# Side-chain changes in a nanobody against a plasmid stabilization system protein

Target, a plasmid stabilization system protein from Alphaproteobacteria: MVRLTRSAAFLDDLKNTLRTSEESWGRDGRVRYALLVTRALNDLAGDPSRNGVREVSGRPGVFGYHLRHSRDAVPTGHRIGRPRHVVFFQLGDDQQVVRLLRLLHDRMLPSLWMASGDDVL

Starting nanobody: QVQLVESGGGLAQAGGSLRLSCAASGRTESLLTMAWFRQPPGKEREFVAAGSWSLRRTYYADSVKGRFTISRDNAKNTVYLQMNSLKPEDTAVYYCAADELYLLRGRNNYDYWGQGTQVTVSS

A model of the two together, with the target as the first chain:
Amino acid sequence: MVRLTRSAAFLDDLKNTLRTSEESWGRDGRVRYALLVTRALNDLAGDPSRNGVREVSGRPGVFGYHLRHSRDAVPTGHRIGRPRHVVFFQLGDDQQVVRLLRLLHDRMLPSLWMASGDDVL
Amino acid sequence: QVQLVESGGGLAQAGGSLRLSCAASGRTESLLTMAWFRQPPGKEREFVAAGSWSLRRTYYADSVKGRFTISRDNAKNTVYLQMNSLKPEDTAVYYCAADELYLLRGRNNYDYWGQGTQVTVSS
Repeated sequence: MVRLTRSAAFLDDLKNTLRTSEESWGRDGRVRYALLVTRALNDLAGDPSRNGVREVSGRPGVFGYHLRHSRDAVPTGHRIGRPRHVVFFQLGDDQQVVRLLRLLHDRMLPSLWMASGDDVL
Repeated sequence: QVQLVESGGGLAQAGGSLRLSCAASGRTESLLTMAWFRQPPGKEREFVAAGSWSLRRTYYADSVKGRFTISRDNAKNTVYLQMNSLKPEDTAVYYCAADELYLLRGRNNYDYWGQGTQVTVSS
């Protein structure tokens, strides 16, 4: 597995997302979302070119990974029904590290991420 | 913010025991994992033990498995490391760490850190 680093921007995005999940669906919602993000980060550390990873249009070397691609790997009783966030990252140190850049809601990125892949929403 | 404070370090004889404590304060409701790391003299910080906040799942480095046990006070907010059958190679500064995800072994997987407590094991 390759190493992960979490940028300040990613950590801020994560904290905001978890707070929003808790405000909307309580402690259980926060825990379920944290499990999903955890699984996605482990999936990326295991294979940063796995299914669901796409290079961001207009940003060479920056990749996106929608959390839906890790949803079914979370145990059934703890899954989020319709994940809506994308992890953005770049590969560093000759592809020995995944540098986590952002965690953004997919409605915030339609022109950069989803220009022609509506089934990936 | 979350603050972590370790205590319980000190001098022990080989074969002896120590119990380390990590008291968490602040917005501790955001935490999902707690861990112990250690830094032996002249070496990099290395993983010792981790668990979910509930400690339903726990993980140990091979070098301490069977000798060390991570646990938590029922009053919450304090996590322990029971260290039995101590060896001189357990000599290190021990650090408590915590995070808002369930990532486990790497030091880059933890957002919050204590300042450390020294453990010295003499032969």

The site was a largely helical surface of the target, where hydrophobic residues lay among basic ones. The binder's CDR3 set Leu101, Tyr102 and Leu103 against target Leu14, Ala34, Leu35, Val37, Thr38 and Leu41. On either side, binder Asp99 and Asp111 formed salt bridges with target Arg6, on a strand, and Lys15, respectively. CDR1 reached target Arg27.

All structures and outcomes were computed, not measured, with each design judged at its predicted interface. Each trial was compared with the parent sequence, the best design up to that point. Residues are numbered sequentially along each chain, not by an antibody scheme.

## 1. Y110D

The CDR3 change Y110D was predicted to weaken binding greatly. Binder Tyr110 had only grazed target Arg6, and the Asp110 variant could not be placed reliably. So faint a contact did not explain the loss; the ring may instead have supported the loop's shape.

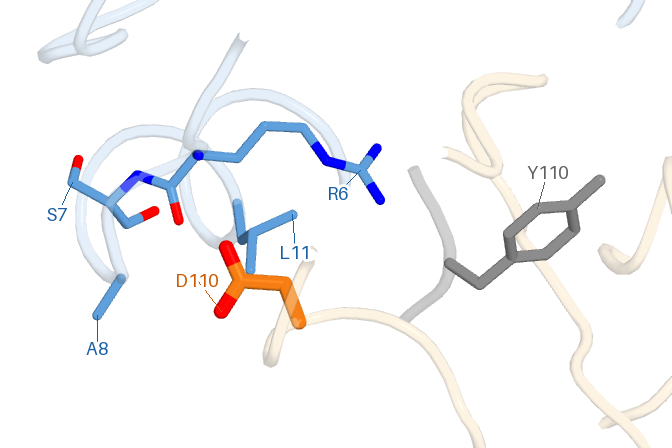
Y110D laid onto the parent's pose near target Arg6 and Leu11, with the old side chain gray, the new one orange and target residues blue. In every panel, a dashed line is a polar contact in that particular model; only those that persist from model to model count as bonds in the text.

## 2. E100Y

With E100Y in CDR3, computed binding went down. Binder Glu100 had rested against target Lys15, whereas the tyrosine variant had no dependable pose. An acid probably suited this basic neighborhood better than a bulky, neutral ring.

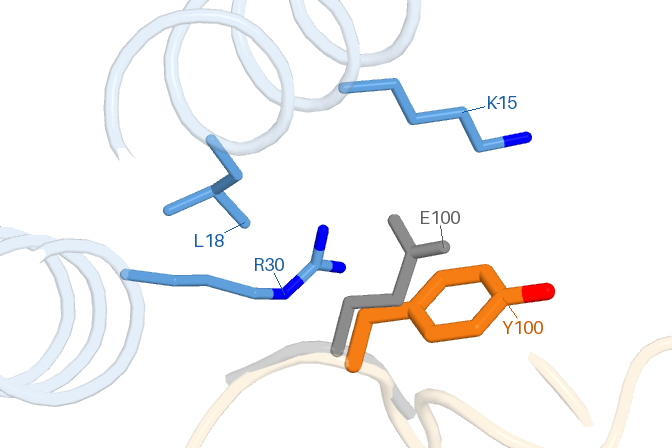
E100Y with target Lys15, Leu18 and Arg30.

## 3. L101N and N108G

Together, L101N and N108G were predicted to destabilize the complex severely. Binder Leu101 had nestled against target Leu14, Ala34 and Val37, while binder Asn108 had brushed the target from Arg3 to Arg6. The variant's placement was uncertain. A polar amide on a hydrophobic patch was a plausible cause, but this trial could not separate it from the flexibility added by glycine.

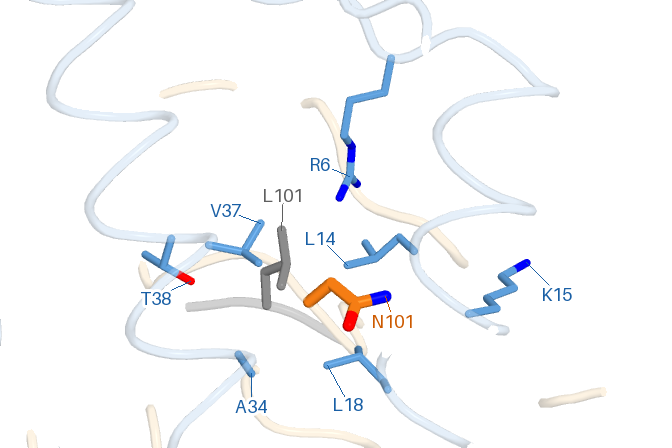
L101N laid onto the parent's pose near target Leu14, Ala34 and Val37.

## 4. L32G

The variant carrying L32G in CDR1 was predicted to bind more tightly. Binder Leu32 had made marginal contact with target Arg27, Val31 and Ala34, and glycine made none that persisted. Elsewhere, binder Glu100 gained packing against target Leu18, while binder Tyr102 lost its packing against target Thr38. Removing bulk may have let the loops settle differently. L32G entered the parent sequence.

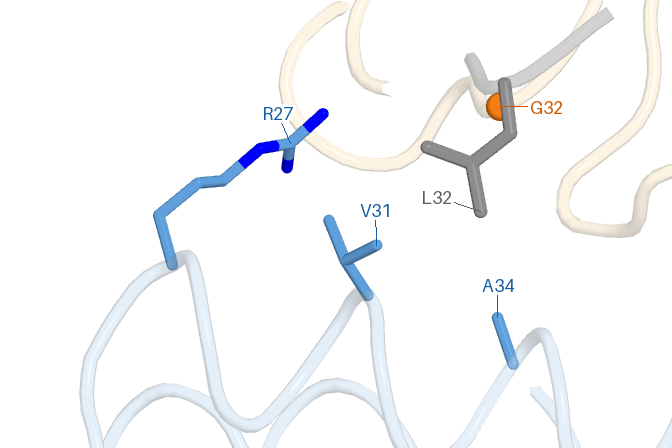
L32G with target Arg27, Val31 and Ala34.

## 5. R105T

Computed binding fell sharply with R105T. Binder Arg105, in CDR3, had made no lasting contact with the target, yet the threonine variant lacked a reliable pose. The contacts offered no explanation, although a role within the binder was possible.

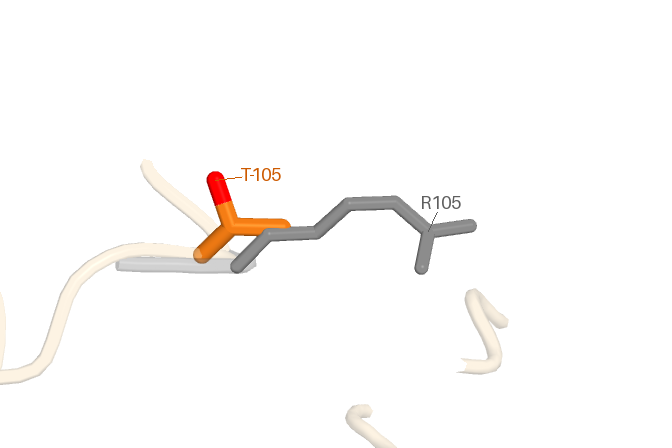
R105T, with no target residue close enough to be drawn.

## 6. R27Y and E29S

The CDR1 pair R27Y and E29S was predicted to strengthen binding. Binder Arg27 had sat near the like charge of target Arg30, and tyrosine formed a hydrogen bond to that residue instead. Binder Ser29 kept the backbone hydrogen bond that Glu29 had made to target Arg27, and binder Tyr102 regained its packing against target Thr38. Neither change could be credited alone, and both were carried forward.

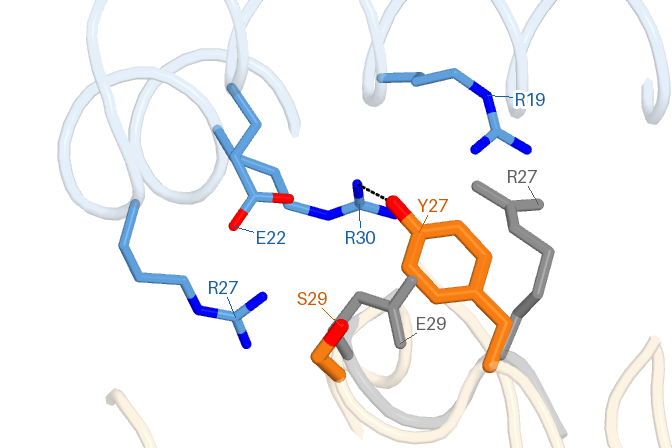
R27Y and E29S with target Arg19, Glu22, Arg27 and Arg30.

## 7. L101I and Y110Q

Combining L101I with Y110Q was predicted to weaken binding greatly. Binder Leu101 had covered target Leu14, Ala34 and Val37, and binder Tyr110 had lain at the fringe of target Arg6; the variant's position was unresolved. Isoleucine is hydrophobic but branches closer to the backbone, so it may have fitted poorly. However, losing Tyr110 had already been costly in trial 1 and might have sufficed here.

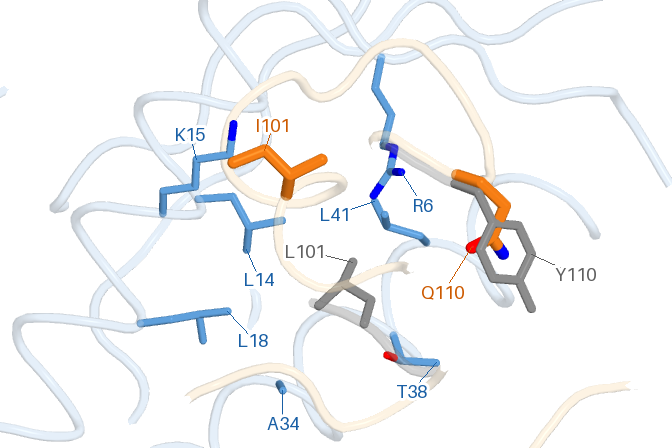
L101I and Y110Q laid onto the parent's pose near target Arg6, Leu14 and Ala34.

## 8. L101N

On its own, L101N was predicted to destabilize the complex severely. No trustworthy pose replaced the one in which binder Leu101 met target Leu14, Ala34 and Val37. This isolated one change from trial 3 and suggested that the patch needed a nonpolar partner, since burying an amide there would leave its hydrogen-bonding groups poorly satisfied.

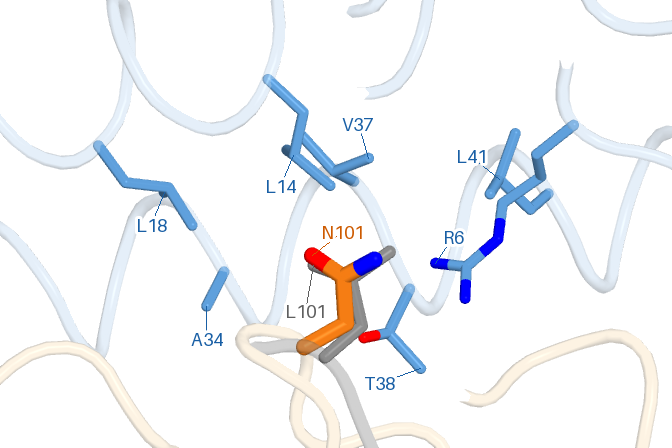
L101N laid onto the parent's pose near target Leu14, Leu18, Ala34 and Val37.

## 9. L103R

The L103R variant was predicted to bind far more weakly. Binder Leu103 had leaned against target Thr38 and Leu41. Arginine found no stable contact, and the nanobody adopted a different pose. A long, positively charged side chain was probably ill suited to this largely nonpolar spot on a basic surface.

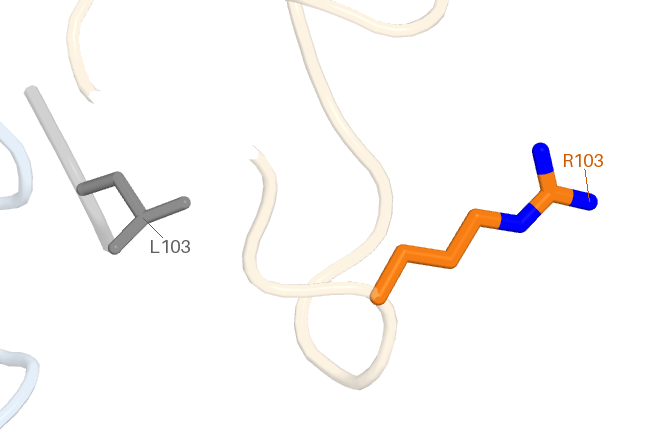
L103R with the old binder laid onto the new pose and no target residue close enough to be drawn.

## 10. Y102L

Y102L sent computed binding steeply down. Binder Tyr102 had packed against target Ala34, Leu35 and Thr38, with a backbone hydrogen bond to Thr38. The leucine variant could not be positioned with confidence. Hydrophobicity alone was apparently insufficient, and the broad, flat ring may have been needed to cover this helix.

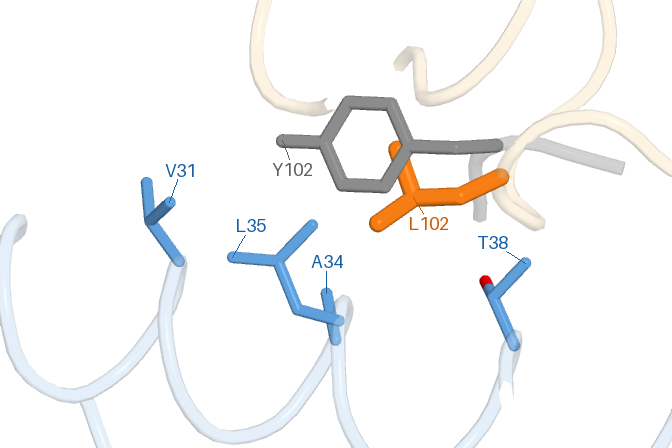
Y102L with target Val31, Ala34, Leu35 and Thr38.

## 11. L31I and D99E

L31I in CDR1 and D99E in CDR3 were together predicted to weaken binding greatly. Binder Leu31 had made a backbone hydrogen bond to target Arg27, and binder Asp99 a salt bridge with target Arg6. Although both changes preserved chemical character, the variant had no reliable pose. The longer acid or the altered branching could have disturbed the fit, but their effects were not separated.

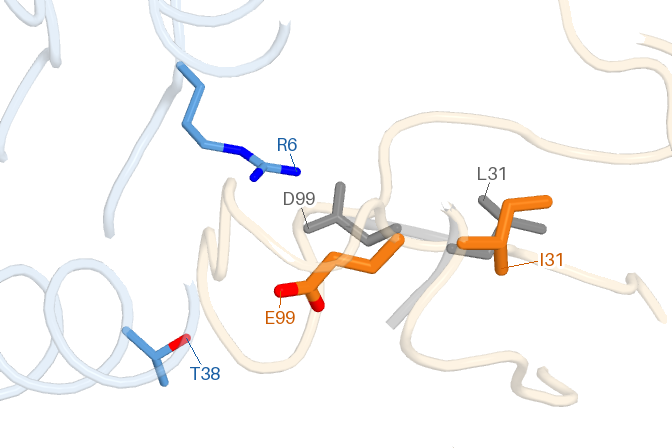
D99E and L31I laid onto the parent's pose, with target Arg6 and Thr38.

## 12. N109D

N109D was predicted to destabilize the complex severely. Binder Asn109, in CDR3, had been linked to target Arg6 by a backbone hydrogen bond, and the aspartate variant's placement was uncertain. An acid near arginine might seem favorable, and the contacts did not explain the loss. One possibility was repulsion from binder Asp99, which already paired with that arginine.

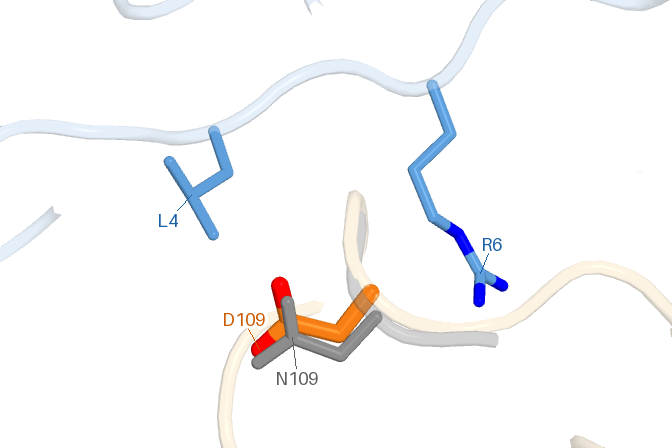
N109D with target Leu4 and Arg6.

## 13. N109M and D111N

With N109M and D111N, computed binding was essentially unchanged, although the pose differed. Binder Met109 kept the backbone hydrogen bond to target Arg6 and added packing against target Leu4, Leu41 and Asn42. Binder Asn111 lost the packing against target Leu11 and the salt bridge with target Lys15 that Asp111 had made, and only skimmed target Leu4 and Arg6. The gains may have offset the losses. The parent sequence was retained.

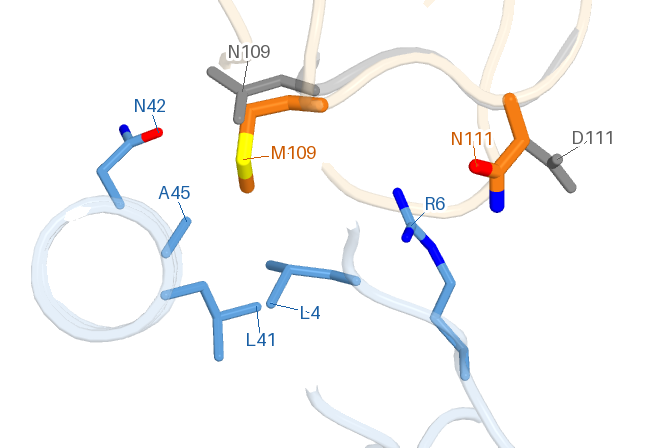
N109M and D111N near target Leu4, Arg6, Leu41 and Asn42, with the old binder laid onto the new pose.

## 14. Y27R and G32A

The CDR1 changes Y27R and G32A were predicted to stabilize the complex. Restoring binder Arg27 traded tyrosine's hydrogen bond to target Arg30 for the earlier closeness of like charges, and binder Ala32, like glycine, made no persistent target contact. Binder Glu100, however, gained a salt bridge with target Arg30. Alanine may have steadied the loop, but neither change was tested alone. The result cautioned against crediting tyrosine for trial 6. Both changes were kept.

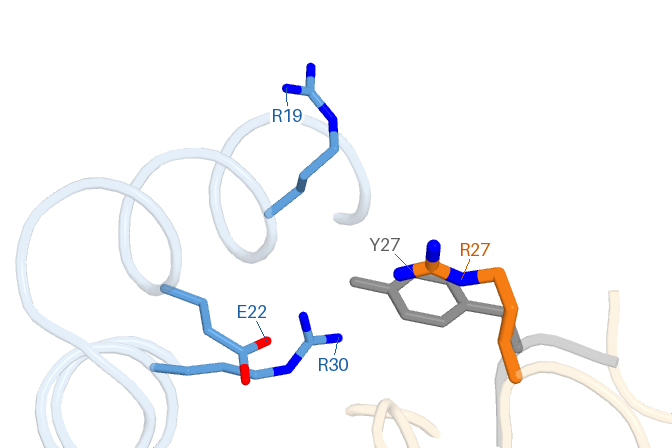
Y27R with target Arg19, Glu22 and Arg30.

## 15. S30E

S30E in CDR1 was predicted to strengthen binding. Binder Ser30 had offered a backbone hydrogen bond to target Arg30. Glutamate preserved it, packed against target Arg19 and Arg30, and formed a salt bridge with Arg19. Meanwhile, the salt bridge of binder Glu100 moved from target Arg30 to Lys15. The added acid probably complemented this cluster of positive charges, and it joined the parent sequence.

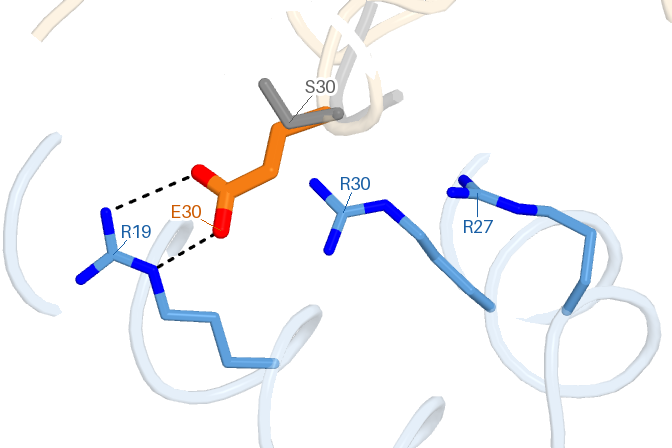
S30E with target Arg19, Arg27 and Arg30.

## 16. N109T and Y112K

The variant with N109T and Y112K in CDR3 was predicted to bind far more weakly. Binder Thr109 kept the backbone hydrogen bond to target Arg6, but binder Lys112 lost the hydrogen bond that Tyr112 had made to target Lys15. Packing also disappeared between binder Glu30, Glu100 and Leu103 and target Arg19, Lys15 and Thr38, respectively, although Glu100 regained its salt bridge with target Arg30. Repulsion between the lysines was plausible, but a contribution from threonine could not be excluded.

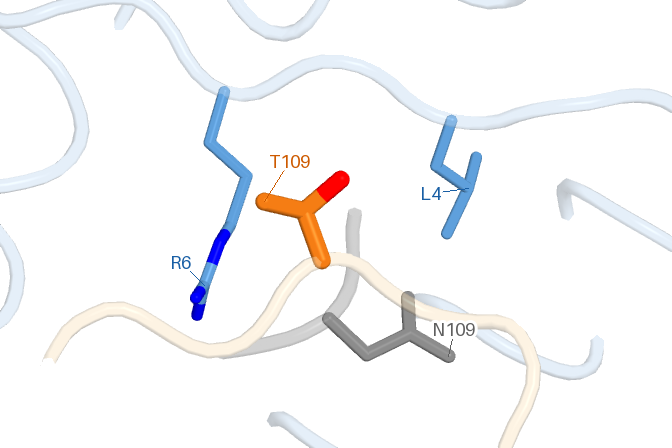
N109T with target Leu4 and Arg6.

## Final design and the target's preferences

The best design came from trial 15: QVQLVESGGGLAQAGGSLRLSCAASGRTSELATMAWFRQPPGKEREFVAAGSWSLRRTYYADSVKGRFTISRDNAKNTVYLQMNSLKPEDTAVYYCAADELYLLRGRNNYDYWGQGTQVTVSS

It differed from the start by E29S, S30E and L32A, all in CDR1, and was predicted to bind far more tightly, with a confidently modelled interface.

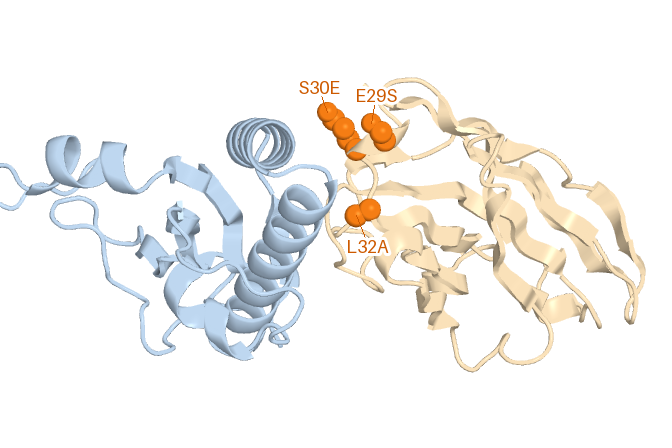
The whole final complex, with the target pale blue, the binder pale orange and side chains that differ from the start as orange spheres.

The predictions favored a hydrophobic CDR3 core: binder Leu101 against target Leu14, Ala34 and Val37, aromatic Tyr102 against target Ala34, Leu35 and Thr38, and Leu103 against target Thr38 and Leu41. Binder Leu55, in CDR2, added packing against target Leu35.

Around this core, they favored acids facing the target's basic residues, with binder Glu30 at target Arg19, Asp99 at Arg6, and Glu100 and Asp111 at Lys15, which also hydrogen-bonded to binder Tyr112. Backbone hydrogen bonds from binder Ser29 and Asn109 reached target Arg27 and Arg6, and a small side chain suited binder position 32. Charge was not the whole story, since binder Arg27 remained against target Arg19.

The predictions argued against polar or charged replacements for the core leucines, loss of the ring at binder position 102, a bulky neutral residue at 100, and an extra acid at 109. They also favored keeping binder Arg105 and Tyr110, whose replacement sharply lowered computed binding even though they had little or no contact with the target.